Substitutions in an antibody Fv designed against a SmpA/OmlA domain protein

The target is a lipoprotein SmpA/OmlA domain-containing protein from Alteromonadales.

Target sequence: MKKGIFAIALSLTTLFGCATSTYSVGTDFPIEKASEIQKGKTTASELSQIFGEPYSKSVISQNEEKWLYFYSAGTAKAQSYIVTMDVKTTGNQKTLDILLKNGVVANYTITQNNNPSSMQVN

Starting Fv, with heavy (HC) and light (LC) chains each numbered sequentially: VH: QVQLVESGGGLVQPGGSLRLSCAASGFTLRKVEISWVRQAPGKGLEWVSAIRRLLGTTYYADSVKGRFTISRDNSKNTLYLQMNSLRAEDTAVYYCARLAGSDDGDGEFHVWGQGTLVTVSS VL: QSALTQPASVSGSPGQSITISCTGTSSNIGAGDFVSWYQQHPGKAPKLMIYGVSNRASGVSNRFSGSKSGNTASLTISGLQAGDEADYYCSSDDFSTVKDVFGTGTKVEIK

Predicted starting complex, target first:
């Protein structure tokens, strides 16, 4: 049996064309507690105690700020084919966007996605 | 049935103390904000005090701050108002109430107790 | 804390429409949509009629409607009936104090 052919075949089988990685962006936060926010009453201090430090803060006007809580995590799986490579991602993303007036919650928006995506590389 | 029942009212001399109780049934007191509201004879409604649902932060009207203390015993499903250094101007019917006004997940019901009369007179 | 300003009384005839005003500041009524209206008959606890500026509480007739413009909220009662004769209070959250505030109260009289 020729060693070179077996080694090439073994290298092809060990490479299987599949690579998996994990990723995360932002800091995880208990989005399920967002339903307990009281518009017009919950303060910035209470938000920090419940959700921690936000991912970002933006000044909107003299007495208005926006706080963003953001977390995205998942896995990326790359499948190699002879002439193409497919990349599939699975993961979730959660966002809690809060408008504060004078340090008090005026409104908030929850977005939560568990959307797989894929692409093909030539 | 959701219900709030106040008790502990009565006649007291100026400088005296009383503790009002507000027994809740049909819902879990810790999960909603319940306020104390008072109404002097022939007068309007005056917000007195509230305790936030999750963190238990307490808030007071300026007229009672430093003299009144709101508290909650979750094991007894009961709200309290400790009233010290009472003055003639504190004479009122005291209600405990679920005030609707902000959009939160528990704002779909409202309830007021029957009230308990506190009279401060020498 | 300052009370929200309401007229002391408003009167109307049976079947008429009336409007009760509730004036606050840019820190309460003007800041958000957290206005409520309560009806109180003599000797009874208040009853919620409107919350969130314009939402009717469960079981409240569609003759009651709420609105606001700037720092003033309004409760309109159409088709006045004898049972509408009561005291009416507005209330709001205040974004500067993190407290609730009530209006001064309006007596509705049917003539």
């Amino acid at each position: 049996m020729k060693k070179g052919i077996f080694a090439i075949a073994l290298s092809l089988t060990t490479l299987f064309g599949c690579a998996t990685s994990t990723y995360s962006v932002g800091t995880d936060f208990p989005i399920e507690k967002a339903s307990e926010i009281q518009k017009g009453k919950t303060t910035a201090s209470e938000l920090s105690q419940i959700f921690g430090e936000p991912y970002s803060k933006s000044v909107i006007s003299q007495n208005e700020e926006k706080w963003l809580y953001f977390y995205s995590a998942g896995t990326a799986k790359a499948q190699s084919y002879i002439v193409t490579m497919d990349v599939k991602t699975t993961g979730n993303q959660k966002t809690l966007d809060i408008l504060l007036k004078n340090g008090v919650v005026a409104n908030y928006t929850i977005t939560q996605n568990n959307n797989p995506s894929s692409m093909q590389v030539n | 049935q959701v219900q709030l029942v106040e008790s502990g009212g009565g006649l007291v001399q100026p400088g005296g103390s009383l503790r009002l109780s507000c027994a809740a049934s049909g819902f879990t007191l810790r999960k909603v904000e319940i306020s104390w509201v008072r109404q002097a004879p022939g007068k309007g409604l005056e917000w007195v005090s509230a305790i936030r649902r999750l963190l238990g932060t307490t808030y007071y009207a300026d007229s009672v701050k430093g003299r009144f203390t709101i508290s909650r015993d979750n094991s007894k499903n009961t709200l309290y108002l400790q009233m010290n250094s009472l003055r003639a101007e504190d004479t009122a019917v005291y209600y405990c109430a679920r005030l609707a006004g902000s959009d939160d997940g528990d704002g779909e019901f409202h309830v007021w107790g029957q009230g308990t009369l506190v009279t401060v007179s020498s | 804390q300052s009370a929200l300003t309401q007229p002391a009384s408003v009167s109307g005839s049976p079947g008429q429409s009336i409007t009760i005003s509730c004036t606050g500041t840019s820190s309460n009524i003007g800041a958000g949509d957290f206005v409520s209206w309560y009806q109180q008959h003599p000797g009874k606890a208040p009853k919620l009629m409107i919350y969130g500026v314009s939402n009717r509480a469960s079981g409240v007739s569609n003759r009651f409607s709420g609105s606001k413009s700037g720092n003033t909220a309004s409760l309109t009662i159409s088709g006045l009936q004898a049972g509408d004769e009561a005291d009416y209070y507005c209330s709001s959250d205040d974004f500067s104090t993190v407290k609730d505030v009530f209006g001064t109260g309006t007596k509705v009289e049917i003539k």

All structures and changes in binding described here come from computation, not experiment.

Round 1 tests LC Phe95→Pro in CDR-L3, where the phenyl ring lies against target Gly40, Lys101, Val104 and Ala106. The substitution is predicted to weaken binding, and the starting design remains the incumbent. The variant cannot be placed reliably on the target. Proline removes the broad aromatic surface and constrains the backbone, either of which could unsettle this contact.

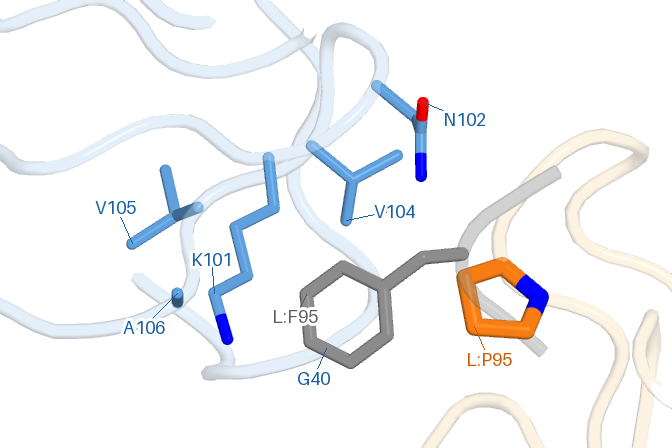
LC Phe95→Pro, with the old side chain in gray, the new one in orange and target residues, including Gly40, Lys101, Val104 and Ala106, in blue. Throughout, dashed lines are the polar contacts of just the one model drawn; the discussion ignores those that don't recur across predictions.

Round 2 introduces HC Ser102→Arg in CDR-H3, replacing a serine that only grazes target Lys39 and Lys41. It is predicted to be deleterious and is discarded. No dependable model of the complex emerges, but a long, positive side chain beside two lysines plausibly causes repulsion or crowding.

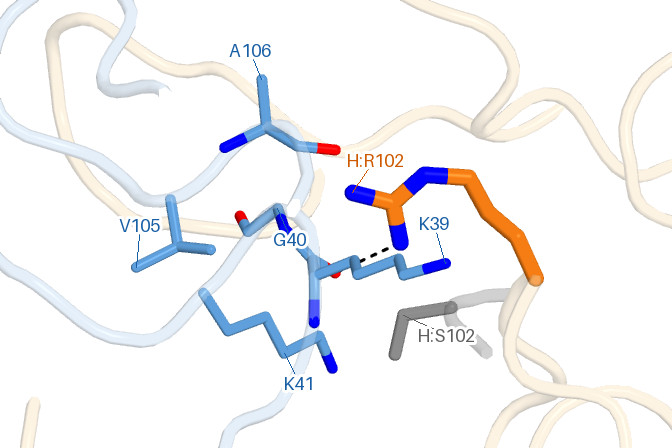
HC Ser102→Arg with target Lys39, Gly40 and Lys41.

In round 3, HC Glu33→Phe replaces a CDR-H1 glutamate that hydrogen-bonds to target Gln38 and forms a salt bridge with target Lys41. The change is predicted to diminish binding and is not kept. The binding mode becomes uncertain, probably because a phenyl ring can supply neither polar interaction.

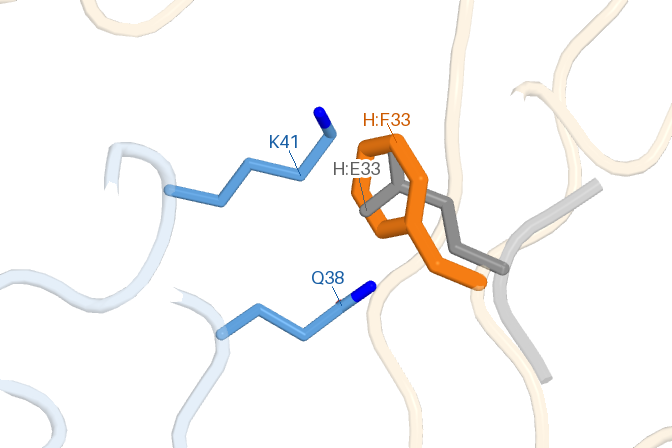
HC Glu33→Phe with target Gln38 and Lys41.

Round 4 combines HC Glu33→Lys + LC Phe95→Tyr, altering both the partner of target Gln38 and Lys41 and the ring beside target Val104 and Ala106. Together they are predicted to weaken binding, so the incumbent stands. The variant's position on the target is unresolved. Reversing the charge opposite target Lys41 is a likely liability, although this round alone cannot separate the two substitutions.

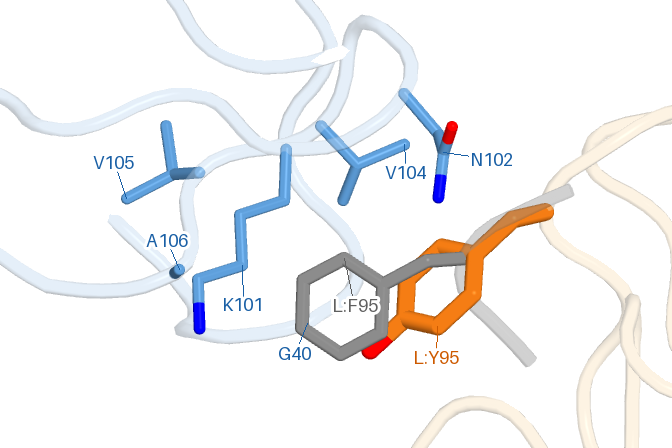
LC Phe95→Tyr, one of the two substitutions, with target Gly40, Lys101, Asn102, Val104 and Ala106.

Round 5 makes HC Leu54→Thr in CDR-H2, where leucine rests against the target's helical residues Glu36 and Ile50. This is predicted to strengthen binding, and the variant becomes the incumbent. The threonine hydrogen-bonds to target Thr42 and the backbone of target Glu36, while its own backbone bonds to target Gln38. It also fits against target Thr42 and Glu46, and neighboring HC Arg53 gives up its bond to the Glu36 backbone. A small hydroxyl-bearing residue appears to satisfy polar groups that leucine cannot.

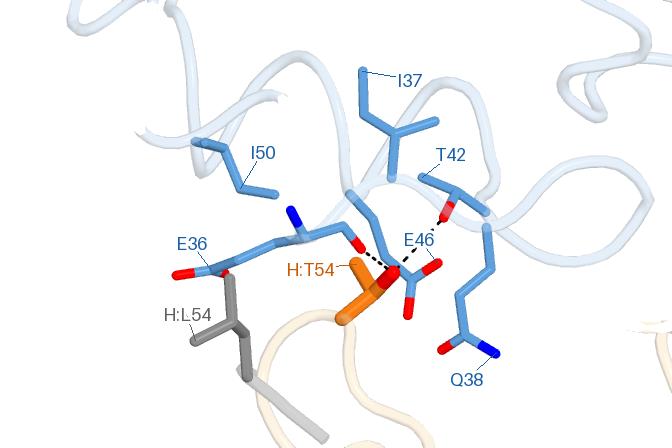
HC Leu54→Thr with target Glu36, Gln38, Thr42, Glu46 and Ile50.

Round 6 pairs HC Asp103→Gly + LC Asp93→Asn. The CDR-H3 aspartate merely brushes target Gln38 and Lys39, whereas the CDR-L3 aspartate contacts target Lys41 and forms a salt bridge with it. The pair is predicted to boost binding, and both substitutions are carried forward. HC Gly103 makes no persistent contact, and LC Asn93 sits against target Gly40 and hydrogen-bonds to its backbone. Two further salt bridges disappear, from HC Arg30 to target Glu36 and from HC Asp104 to target Lys39. The new bond or a more flexible CDR-H3 may outweigh these losses, but neither substitution can be credited individually.

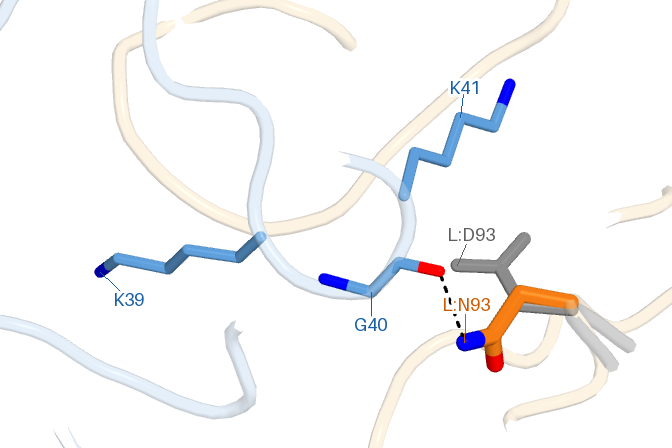
LC Asp93→Asn, one of the pair, with target Lys39, Gly40 and Lys41.

Round 7 tests LC Phe95→Tyr alone, again changing the ring that covers target Gly40, Lys101, Val104 and Ala106. It is predicted to be beneficial and joins the incumbent. Tyrosine preserves that packing and adds a hydrogen bond to target Asn102. This bond comes from the tyrosine's backbone, so the hydroxyl may help indirectly by adjusting how the loop sits. The result points to HC Glu33→Lys as the problem in round 4, although the background has since changed.

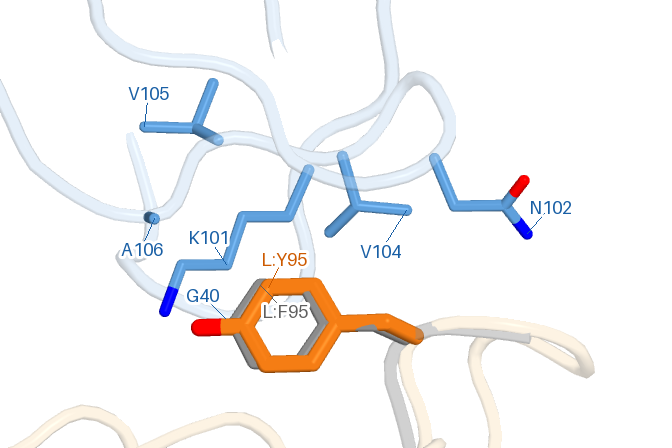
LC Phe95→Tyr with target Gly40, Lys101, Asn102, Val104 and Ala106.

In round 8, LC Phe34→Glu replaces a CDR-L1 ring lying against the target loop at Lys39 and Gly40. The substitution is predicted to diminish binding sharply and is rejected. Glutamate scarcely reaches either residue and forms no salt bridge with the lysine. CDR-H2 contacts also shift: HC Arg52 trades target Gln38 for Glu46 and the Lys41 backbone, and HC Arg53 loses hydrogen bonds to target Ile37 and Gln38. This part of the loop seems to need a flat surface more than a complementary charge.

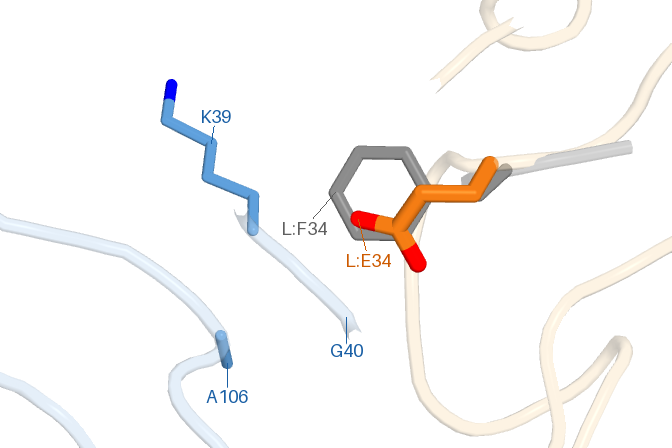
LC Phe34→Glu with target Lys39, Gly40 and Ala106.

Round 9 introduces LC Tyr95→Lys, replacing the residue that spans target Gly40, Lys101, Val104 and Ala106 and bonds to target Asn102. A large loss of binding is predicted, and tyrosine stays. The complex cannot be modelled with confidence. Lysine presumably covers this largely nonpolar patch poorly while bringing a positive charge near target Lys101.

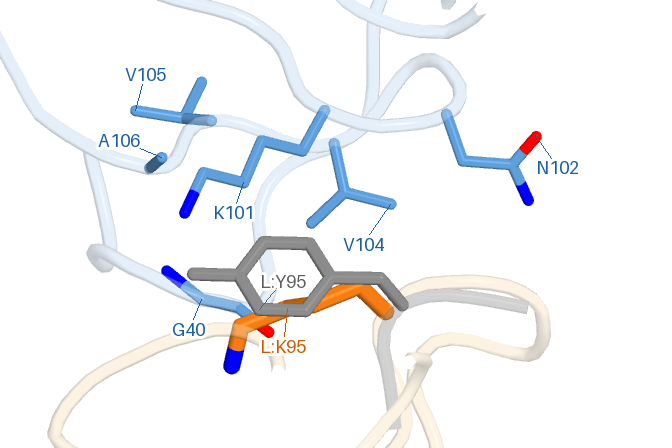
LC Tyr95→Lys laid onto the earlier design's pose, with target Gly40, Lys101, Val104 and Ala106.

Round 10 applies HC Thr54→Ile + HC Thr57→Lys in CDR-H2. The first threonine hydrogen-bonds to target Glu36, Gln38 and Thr42, and the second to target Glu46. The combination is predicted to be deleterious and is dropped. HC Ile54 nestles against target Glu36, Ile37, Thr42 and Ile50, while HC Lys57 touches target Glu46 without forming a salt bridge. Both positions exchange hydrogen bonds for simple packing, a likely cost that this round cannot divide between them.

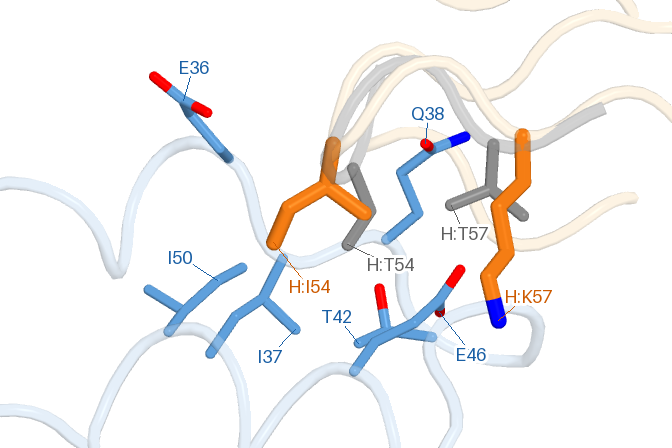
HC Thr54→Ile + HC Thr57→Lys with target Glu36, Ile37, Thr42, Glu46 and Ile50.

Round 11 tries LC Tyr95→Leu, placing an aliphatic side chain where the ring bridges target Gly40 and the strand residues Lys101, Val104 and Ala106. This is predicted to weaken binding substantially, leaving the incumbent unchanged. Leucine contacts only target Val104. The bond to target Asn102 is lost, as is the one from the LC Ala31 backbone to target Lys101, although HC Arg52 gains one to the backbone of target Lys41. Hydrophobicity alone appears insufficient without the reach and flatness of an aromatic ring.

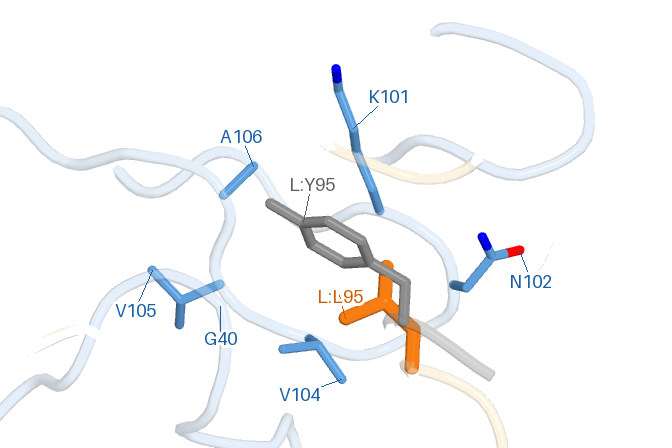
LC Tyr95→Leu with target Gly40, Lys101, Asn102, Val104 and Ala106.

Round 12 combines HC Leu55→Ile + LC Asp100→Arg. The CDR-H2 leucine leans on the target helix at Glu46, Gln49 and Ile50, and the CDR-L3 aspartate forms a salt bridge with target Lys41. The pair is predicted to be strongly deleterious and is not adopted. No reliable binding geometry is obtained. Turning an attraction to target Lys41 into a repulsion is a plausible cause, but the different branching of isoleucine may also matter.

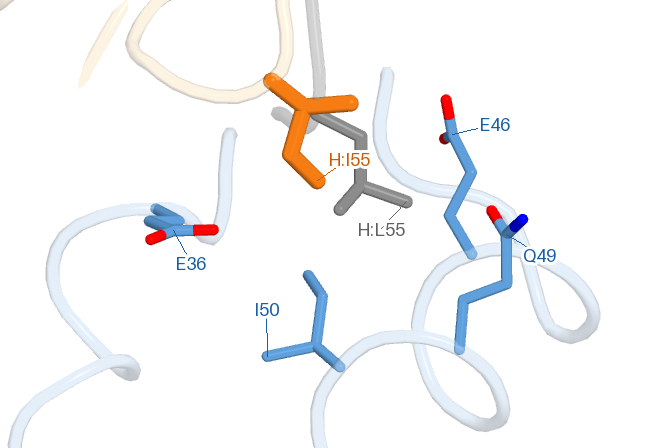
HC Leu55→Ile, one of the pair, with target Glu36, Glu46, Gln49 and Ile50.

In round 13, HC Arg52→Lys changes a CDR-H2 arginine that contacts target Gln38 and Lys41, close to the latter's positive charge. The substitution is predicted to be neutral, and the incumbent keeps arginine. The new lysine stays against target Lys41, hydrogen-bonds to its backbone and forms a salt bridge with target Glu46. HC Thr54 and HC Leu55 gain backbone hydrogen bonds to target Glu36, while LC Val98 loses contact with target Thr43. The contacts do not explain why these gains bring no net advantage.

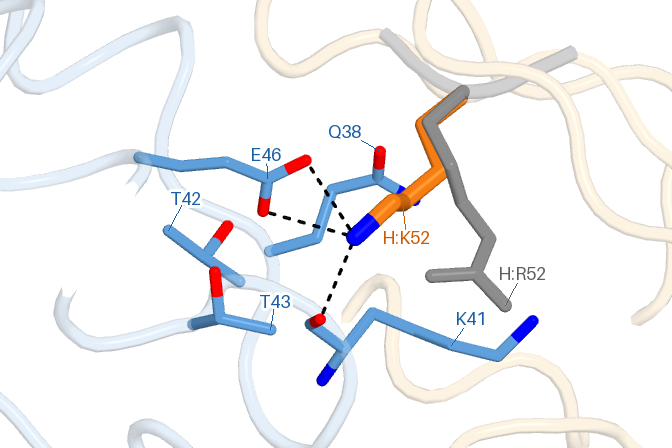
HC Arg52→Lys with target Gln38, Lys41, Thr43 and Glu46.

Round 14 makes HC Arg53→His. This CDR-H2 arginine hydrogen-bonds to the backbones of target Ser35 and Ile37, lies along target Glu36 and Gln38, and bonds to Gln38 through its own backbone. Histidine is predicted to diminish binding and is set aside. It touches and hydrogen-bonds to target Gln38 only. HC Thr54 loses its bond to the backbone of target Glu36, and HC Arg52 shifts from target Gln38 toward Glu46. The shorter side chain probably cannot reach the backbone groups that arginine engages.

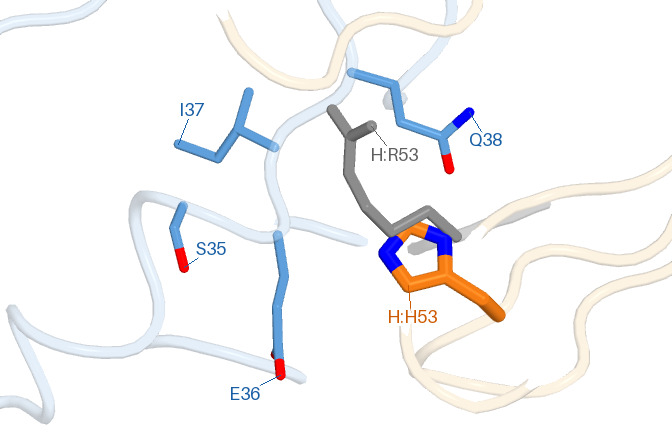
HC Arg53→His with target Ser35, Glu36, Ile37 and Gln38.

Round 15 isolates HC Thr54→Ile, replacing the threonine bonded to target Glu36, Gln38 and Thr42. On its own, the substitution is predicted to weaken binding, so threonine is retained. Isoleucine contacts only target Glu36. HC Arg53 regains its bond to that residue's backbone, and HC Arg52 loses contact with target Gln38. Because isoleucine shares threonine's branching, the missing hydroxyl or added bulk is the likely cause, and may also account for some of the loss in round 10.

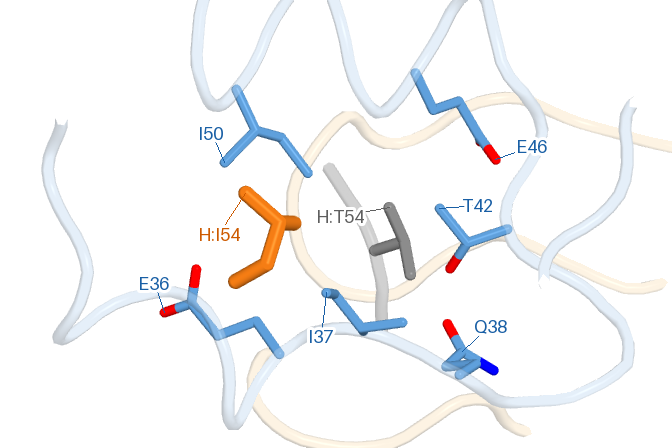
HC Thr54→Ile with target Glu36, Ile37, Gln38 and Thr42.

Round 16 places a polar amide at the same site with HC Thr54→Asn, again replacing the partner of target Glu36, Gln38 and Thr42. It is predicted to be deleterious and is not retained. Asparagine touches target Glu36 but reproduces none of the hydrogen bonds. HC Arg52 again turns toward target Glu46, HC Arg53 loses its backbone bond to target Gln38, and LC Val98 leaves target Lys41. Polarity alone seems inadequate, suggesting that threonine's compact shape and hydroxyl placement both matter.

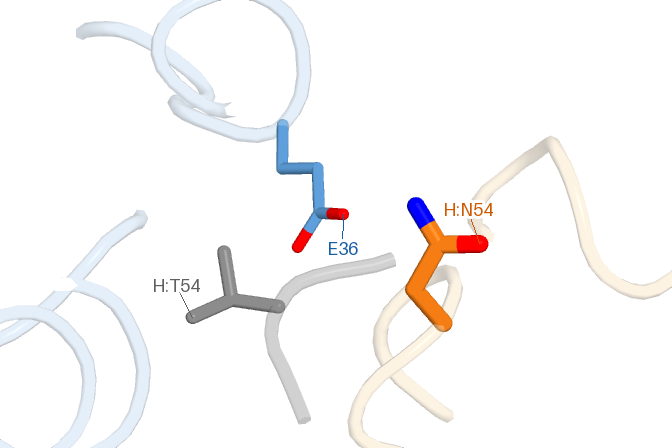
HC Thr54→Asn, with the old binder laid onto the new pose, beside target Glu36.

Round 17 tests LC Tyr95→Phe + LC Asp100→Tyr, changing the ring on the patch around target Val104 and the aspartate paired with target Lys41. The combination is predicted to diminish binding greatly, and the incumbent is kept. LC Phe95 preserves the packing but lacks the bond to target Asn102, and LC Tyr100 only skims target Lys41. LC Asn93 also loses its bond to target Gly40, and new heavy-chain interactions with target Gln38 and Glu46 do not compensate. The reversion undoes round 7, but the size of the drop suggests that losing the salt bridge contributes too.

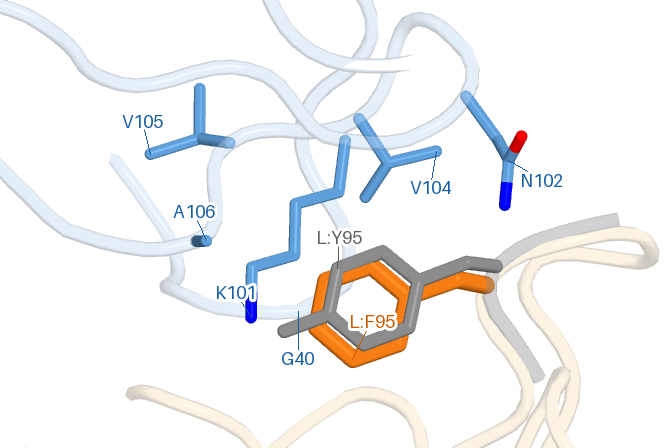
LC Tyr95→Phe, one of the pair, with target Gly40, Lys101, Asn102, Val104 and Ala106.

The best design overall is the round 7 incumbent, carrying HC Leu54→Thr + HC Asp103→Gly + LC Asp93→Asn + LC Phe95→Tyr. It is predicted to bind far more strongly than the starting Fv, and its interface is modelled with moderate confidence.

Final sequence: VH: QVQLVESGGGLVQPGGSLRLSCAASGFTLRKVEISWVRQAPGKGLEWVSAIRRTLGTTYYADSVKGRFTISRDNSKNTLYLQMNSLRAEDTAVYYCARLAGSGDGDGEFHVWGQGTLVTVSS VL: QSALTQPASVSGSPGQSITISCTGTSSNIGAGDFVSWYQQHPGKAPKLMIYGVSNRASGVSNRFSGSKSGNTASLTISGLQAGDEADYYCSSNDYSTVKDVFGTGTKVEIK

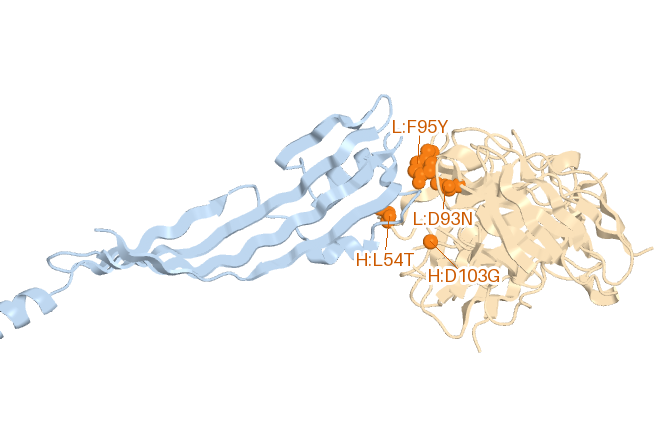
The whole final complex, with the target in pale blue, the binder in pale orange and side chains that differ from the start as orange spheres.

For this target, the predictions favor a binder that grips the loop from Ile37 to Thr43 and its flanking helices and strands with hydrogen bonds and aromatic rings. LC position 95 needs an aromatic residue, preferably tyrosine, across target Gly40, Lys101, Val104 and Ala106, and LC Phe34 supplies a second ring against target Lys39 and Gly40. In CDR-H2, HC Arg53 and HC Thr54 provide the reach and hydroxyl geometry that suit the exposed target backbone, while HC position 52 accepts arginine or lysine. Acidic residues facing target Lys41 are favored at HC position 33 and LC position 100, although the latter is changed only in pairs. The same caveat applies to keeping HC Leu55 and HC Thr57 at the helix bearing target Glu46, and to adopting HC Gly103 and LC Asn93. The predictions argue against adding positive charge near target Lys39, Lys41 or Lys101, replacing either ring with a nonaromatic side chain, and trading well-placed hydrogen bonds for hydrophobic bulk.